# An antibody Fv against a bacterial MoaD/ThiS family protein

The starting design was an antibody Fv modelled against one face of a bacterial MoaD/ThiS family protein. All structures and outcomes here were computed, and none was measured.

Target sequence: MDVDVTLYPPLRHNRFSRATVSLKEPATIDTLLEHLVINQHEVGSVYVNGEYGVFSQSLANGDRVTLLPLIGGG

Starting design: VH: EVQLVESGGGLVQPGGSLRLSCAASGFTIGEKSMSWVRQAPGKGLEWVSLITRSGGTTYYADSVKGRFTISRDNSKNTLYLQMNSLRAEDTAVYYCARKGPTDSLGALAVWGQGTLVTVSS VL: DIQMTQSPSSLSASVGDRVTITCQASQDIYDLLNWYQQKPGKAPKLLIYDADKLQTGVPSRFSGSGSGTDFTFTISSLQPEDIATYYCQQVFTIPRTFGQGTKVEIK

Numbering is sequential along each chain, with no antibody scheme. Binder residues are marked VH or VL, and all others belong to the target.

VH covered the loop from Gly50 to Tyr52. VH Ser33 hydrogen-bonded to Glu51 and VH Lys99 to the Gly50 backbone, while VH Thr52 and VH Tyr59 flanked Tyr52. VH Leu105 rested on the strand residues Tyr47 and Thr66, and VL Arg96 hydrogen-bonded to Tyr47. VL Tyr30, VL Leu32 and VL Phe92 covered a largely hydrophobic patch formed by Tyr8, Pro9, Leu68, Pro69 and Ile71.

Each trial was built on and compared with the parent, the best design up to that point.

## Trial 1: VH L105M with VL D31F, V91S and F92I

This variant was predicted to bind less strongly than the parent and was dropped. VH Met105 still met Tyr47 and Thr66, but VL Phe31 replaced a hydrogen bond to Tyr8 with nonpolar contact. VL Ile92 kept Ile71 while losing Leu68 and Pro69, and VL Tyr30 slipped off Pro9. New hydrogen bonds, from the VL Ser91 backbone to Tyr47 and the VL Ile92 backbone to Ser45, apparently did not offset the poorer hydrophobic coverage.

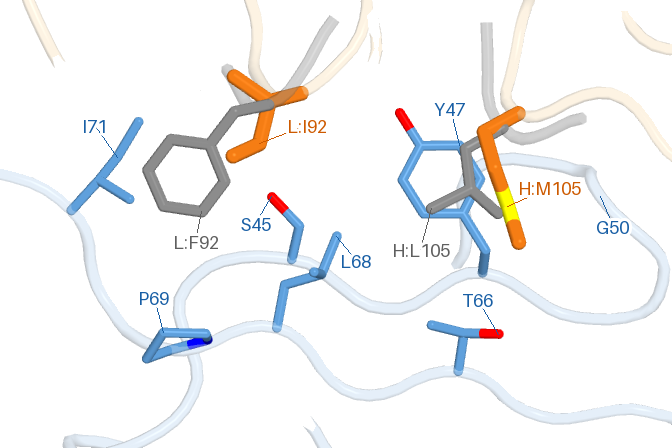
VL F92I and VH L105M near Tyr47, Thr66, Leu68, Pro69 and Ile71, with old side chains gray, new ones orange and target residues blue. Each close-up shows one of several predicted models, with close polar atoms joined by dashes; the discussion ignores those that don't recur across predictions.

## Trial 2: VH S33R with VL F92L

Introducing this pair gave a large decline in predicted binding, and the parent stayed. The variant could not be placed reliably on the target. Arginine might seem a natural partner for Glu51, but may have been too long for the spot where VH Ser33 bonded to it. Leucine also offered less surface than VL Phe92 to Leu68, Pro69 and Ile71.

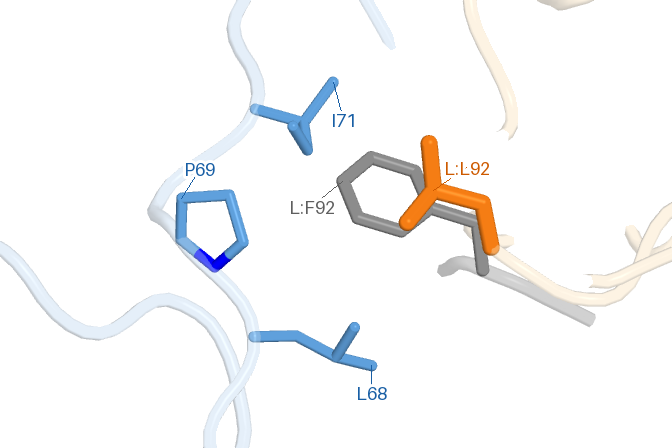
VL F92L beside Leu68, Pro69 and Ile71.

## Trial 3: VH S33G and S54V

Predicted binding after these mutations was better than the parent's, and both were carried forward. VH Gly33 gave up the side-chain hydrogen bond to Glu51 but kept the backbone one. In the CDR-H2 loop, VH Ser54 had made no consistent contact, whereas valine reached Gln57. That added packing was a plausible source of the gain.

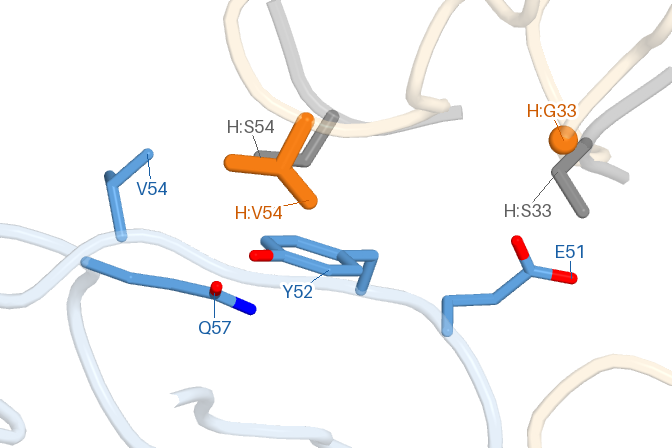
VH S33G and S54V with target Glu51, Tyr52, Val54 and Gln57.

## Trial 4: VL Y30F and L32E

With this pair, predicted affinity worsened sharply and no dependable binding mode emerged, so neither was kept. VL Tyr30 had lain against Tyr8, Pro9 and Pro69 and hydrogen-bonded to the Pro9 backbone. Phenylalanine kept the ring but lacked the hydroxyl. Glutamate put a charge where VL Leu32 had met Tyr8 and Leu68, probably a costly place to bury one.

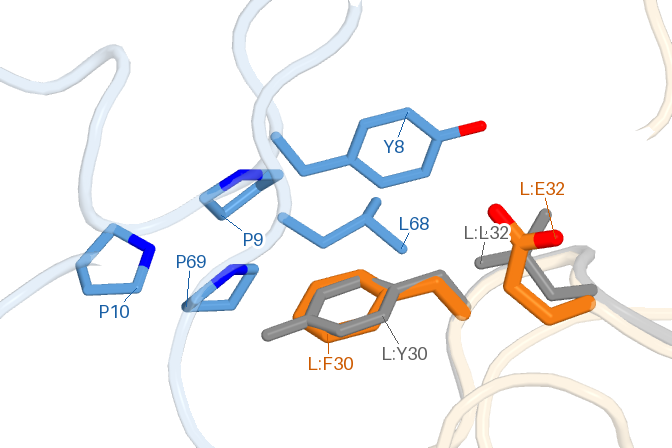
VL Y30F and L32E laid onto the parent's pose, near Tyr8, Pro9, Leu68 and Pro69.

## Trial 5: VH G33R with VL T93G

Modelled binding came out far weaker than for the parent, which was retained. The variant's position on the target was uncertain. Arginine again added bulk at VH 33, where the backbone lay close enough to bond to Glu51. Glycine removed the VL Thr93 side chain that had touched Ile71, so either mutation could have contributed.

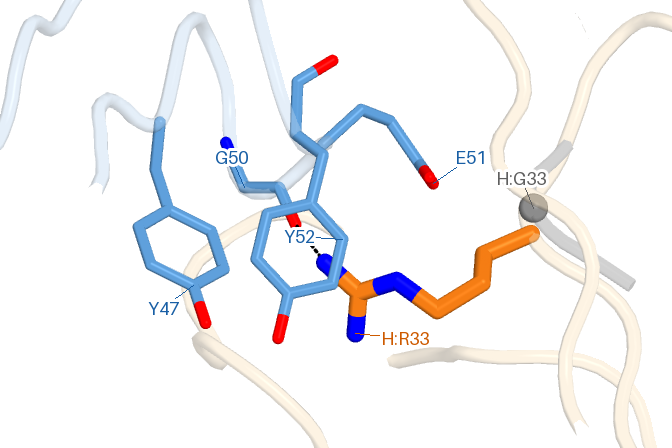
VH G33R near Tyr47, Gly50, Glu51 and Tyr52.

## Trial 6: VH T52F and K99L

These mutations seemed to diminish predicted affinity greatly, leaving no well-defined complex, and were discarded. VH Lys99 had hydrogen-bonded to the Gly50 backbone, which a leucine side chain cannot do. VH Thr52 already sat against Tyr52, so a phenyl ring there may have crowded the target's tyrosine instead of stacking with it.

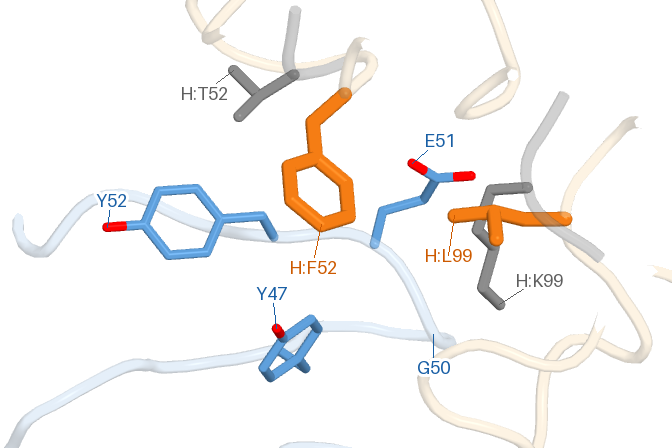
VH T52F and K99L around Tyr47, Gly50, Glu51 and Tyr52.

## Trial 7: VH G33S and T57N

This variant was predicted to bind about as strongly as the parent, which stayed in place. The restored VH Ser33 bonded to Glu51 only through its backbone, as glycine had. VH Asn57, like the threonine before it, just grazed target Val54. Either small residue therefore appeared acceptable at VH 33, hinting that VH S54V had mattered more in trial 3.

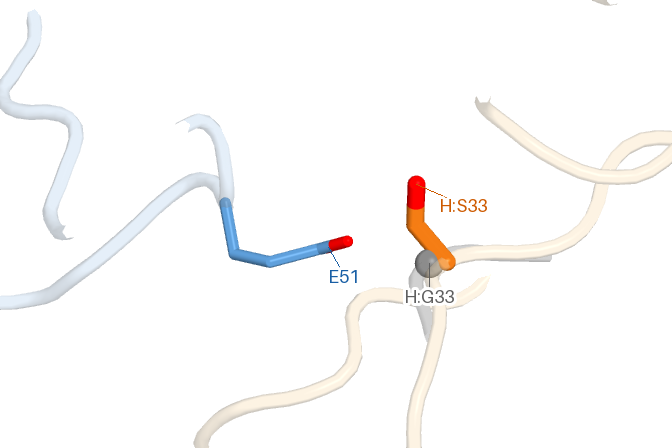
VH G33S next to Glu51.

## Trial 8: VH R53K, S104I and L105D with VL L32N

Introducing these mutations brought a steep fall in predicted binding, with no trustworthy placement, and the set was dropped. VH Leu105 had covered Tyr47, Thr66 and Leu68 in this parent, and VL Leu32 had met Tyr8 and Leu68. Making both polar probably deprived that surface of its hydrophobic partners. VH S104I added bulk near Gly50 and VH R53K kept a positive charge by Glu51, but their effects could not be separated.

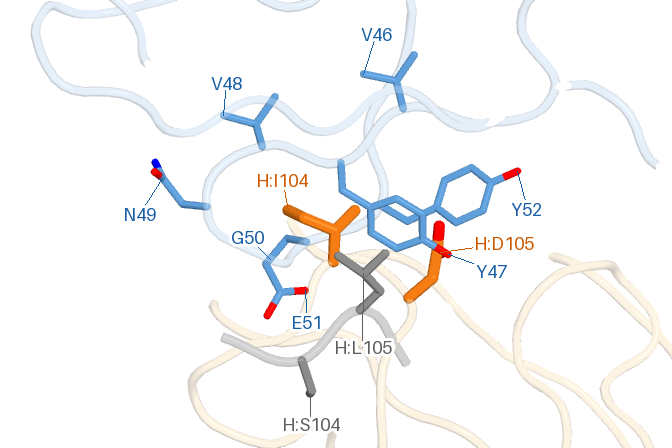
VH L105D and S104I laid onto the parent's pose, along the target stretch from Val46 to Tyr52.

## Trial 9: VH R53K with VL I94P

Binding after this pair was computed to be better than the parent's, and the variant became the new parent. VH Lys53 lay against Glu51 as arginine had, and VL Pro94 met Tyr52 as isoleucine had. The unchanged contacts did not explain the gain. Proline may have stiffened CDR-L3 in a useful shape, but neither mutation was tested alone.

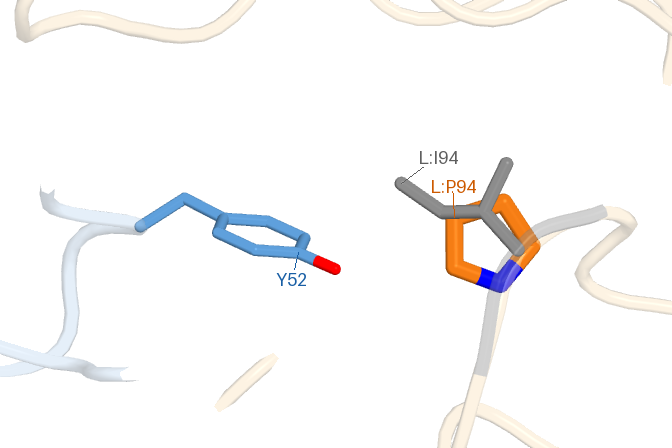
VL I94P beside Tyr52.

## Trial 10: VH T57R with VL K53T

Predicted affinity was roughly maintained with these mutations, and the parent was unchanged. VH Thr57 had no lasting contact in this parent, while arginine reached the backbone of Tyr52 and Gly53 with hydrogen bonds and leaned on target Val54. VL 53 made no consistent contact as either residue. The extra bonds brought no net benefit, perhaps because ordering and desolvating an arginine carries a cost.

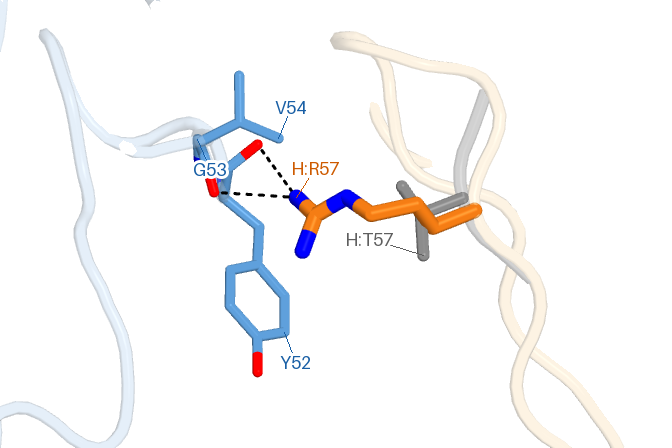
VH T57R with target Tyr52, Gly53 and Val54.

## Trial 11: VH L105W with VL Y30F

With this pair, predicted binding came out much weaker than for the parent, and both were rejected. No convincing arrangement on the target was found. Tryptophan may have been too large for the space VH Leu105 filled against Tyr47 and Thr66. As in trial 4, the hydroxyl of VL Tyr30, the likely partner of the Pro9 backbone, was also missing.

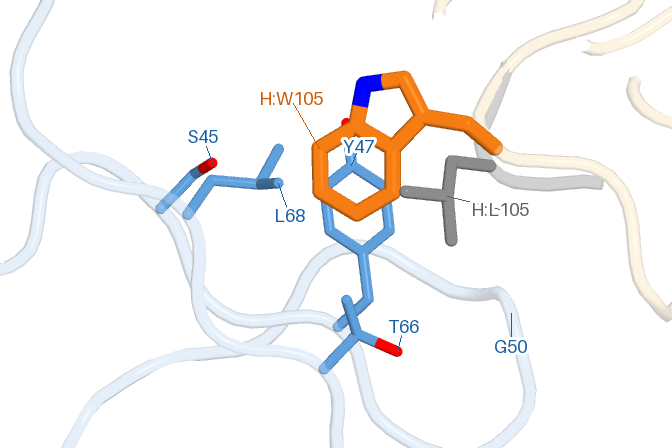
VH L105W laid onto the parent's pose, near Tyr47, Thr66 and Leu68.

## Trial 12: VH L50I and L105V

These conservative mutations appeared to reduce modelled affinity markedly and were not kept. The shorter VH Val105 still touched Tyr47 but no longer reached Thr66. VH Ile50 lost the faint contact that leucine had made with Tyr52. Both new residues branch at the β-carbon, so the result suggested that shape and reach mattered here along with hydrophobicity.

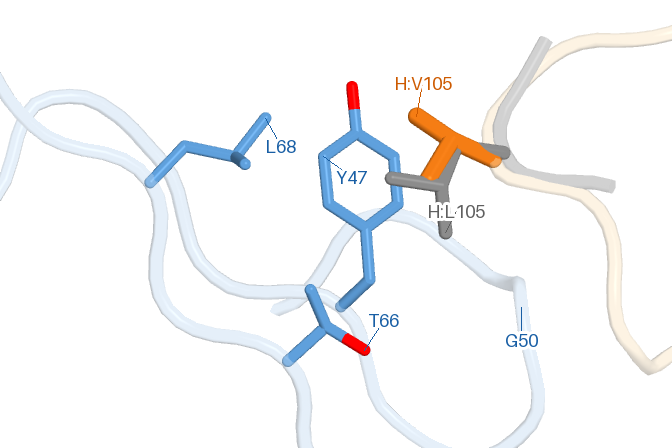
VH L105V with Tyr47, Gly50, Thr66 and Leu68.

## Trial 13: VH Y59R, T102W and L105V with VL D31V

This variant was predicted to bind far less strongly than the parent, had no reliable docked position, and was set aside. It removed the VH Tyr59 ring from beside Tyr52, took away the VL Asp31 hydrogen bond to Tyr8 and again shortened VH 105. It also put tryptophan where VH Thr102 had only skimmed Asn49, Gly50 and Arg64. Any of these could have been responsible.

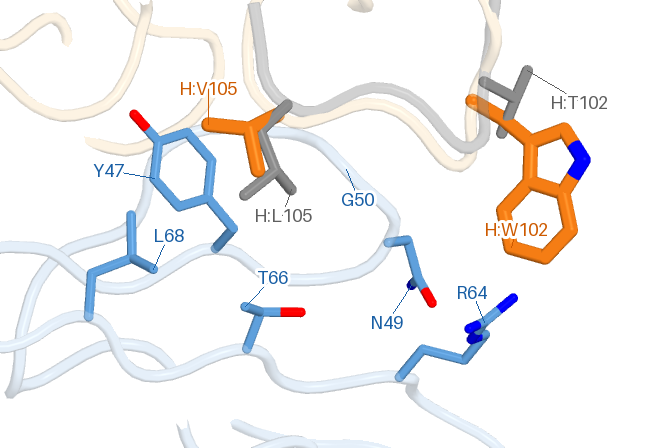
VH L105V and T102W near Tyr47, Asn49, Gly50, Arg64 and Thr66.

## Trial 14: VH L50Q and L105I

Introducing this pair gave a decline in predicted binding, so the parent stood. VH Ile105 kept both Tyr47 and Thr66, which may be why the loss was smaller than in trial 12. VH Gln50 lost leucine's light touch on Tyr52, although VH Tyr59 gained a hydrogen bond to that residue. The contacts left the decline largely unexplained, though a polar residue at VH 50 may have fitted poorly within the Fv.

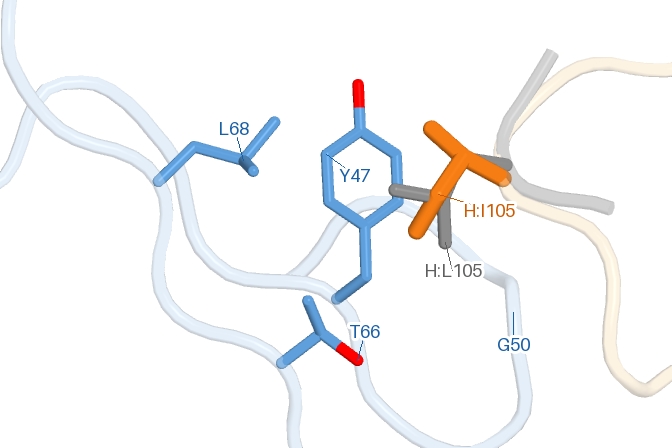
VH L105I with Tyr47, Gly50, Thr66 and Leu68.

## Trial 15: VH G33F, T52L and V54F with VL R96K

Predicted binding after these mutations was far worse than the parent's, with no clear bound orientation, and none was retained. The VH mutations all enlarged residues already in contact with Glu51, Tyr52 or Gln57, probably crowding that loop. Lysine kept the charge of VL Arg96 but may have lacked the reach or geometry for its hydrogen bond to Tyr47.

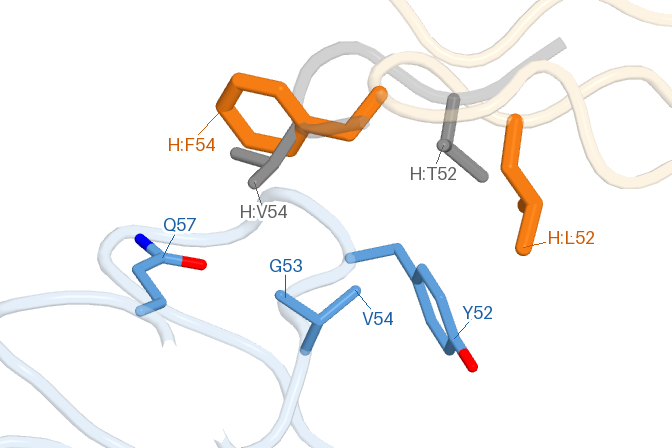
VH V54F and T52L near target Tyr52, Gly53, Val54 and Gln57.

## Trial 16: VH T57R, T102S and A109G with VL T93V

With this set, predicted affinity improved, and all of it was carried forward. VH Ser102 formed a backbone hydrogen bond to Arg64, a contact seen in the starting design but faint in the parent. VH Arg57 again bonded to the Tyr52 and Gly53 backbone and touched target Val54. VL Val93 gave Ile71 a fully nonpolar neighbor, VH 109 remained without steady contact, and VL Leu32 lost Tyr8. Since VH T57R had brought no net gain in trial 10, the other mutations or the combination probably mattered.

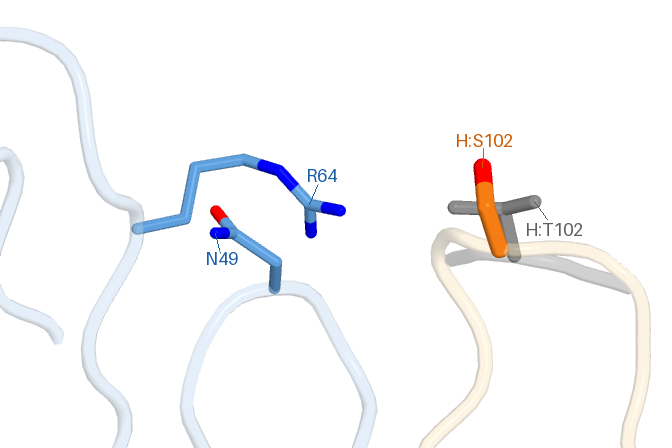
VH T102S with Asn49 and Arg64.

## The final design

The trial 16 variant was the best overall, with a confidently modelled interface and far better predicted binding than the start. It carried VH S33G, R53K, S54V, T57R, T102S and A109G, plus VL T93V and I94P.

Final design: VH: EVQLVESGGGLVQPGGSLRLSCAASGFTIGEKGMSWVRQAPGKGLEWVSLITKVGGRTYYADSVKGRFTISRDNSKNTLYLQMNSLRAEDTAVYYCARKGPSDSLGALGVWGQGTLVTVSS VL: DIQMTQSPSSLSASVGDRVTITCQASQDIYDLLNWYQQKPGKAPKLLIYDADKLQTGVPSRFSGSGSGTDFTFTISSLQPEDIATYYCQQVFVPPRTFGQGTKVEIK

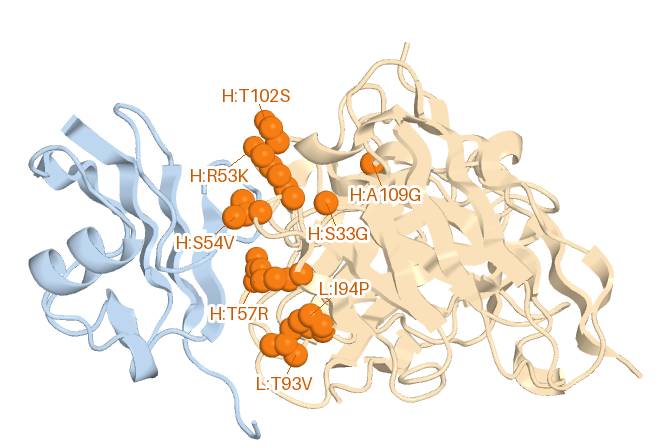
The whole final complex, with the target pale blue, the binder pale orange and side chains that differ from the start shown as orange spheres.

## What this target wants

Mutations always came in groups, so preferences at single positions remained inferences. Over the hydrophobic surface, the predictions favored leucine at VH 105 against Tyr47 and Thr66, leucine at VL 32 against Leu68, and phenylalanine at VL 92 across Leu68, Pro69 and Ile71. They also favored keeping the hydrogen-bonding side chains: VL Tyr30 for the Pro9 backbone, VL Asp31 for Tyr8, VL Arg96 for Tyr47 and VH Lys99 for the Gly50 backbone.

Around Glu51 and Tyr52, they favored glycine or serine at VH 33, the compact VH Thr52 and the aromatic VH Tyr59. Gains came with modest changes nearby, including VH Val54 against Gln57, VH Lys53 by Glu51, VL Pro94 and VH Ser102 by Arg64.

The predictions disfavored bulk at VH 33 or VH 52, polar replacements for the interface leucines and loss of the VL Tyr30 hydroxyl. Every variant that replaced VH Leu105 fared worse, whether the new side chain was larger, smaller or similar in size.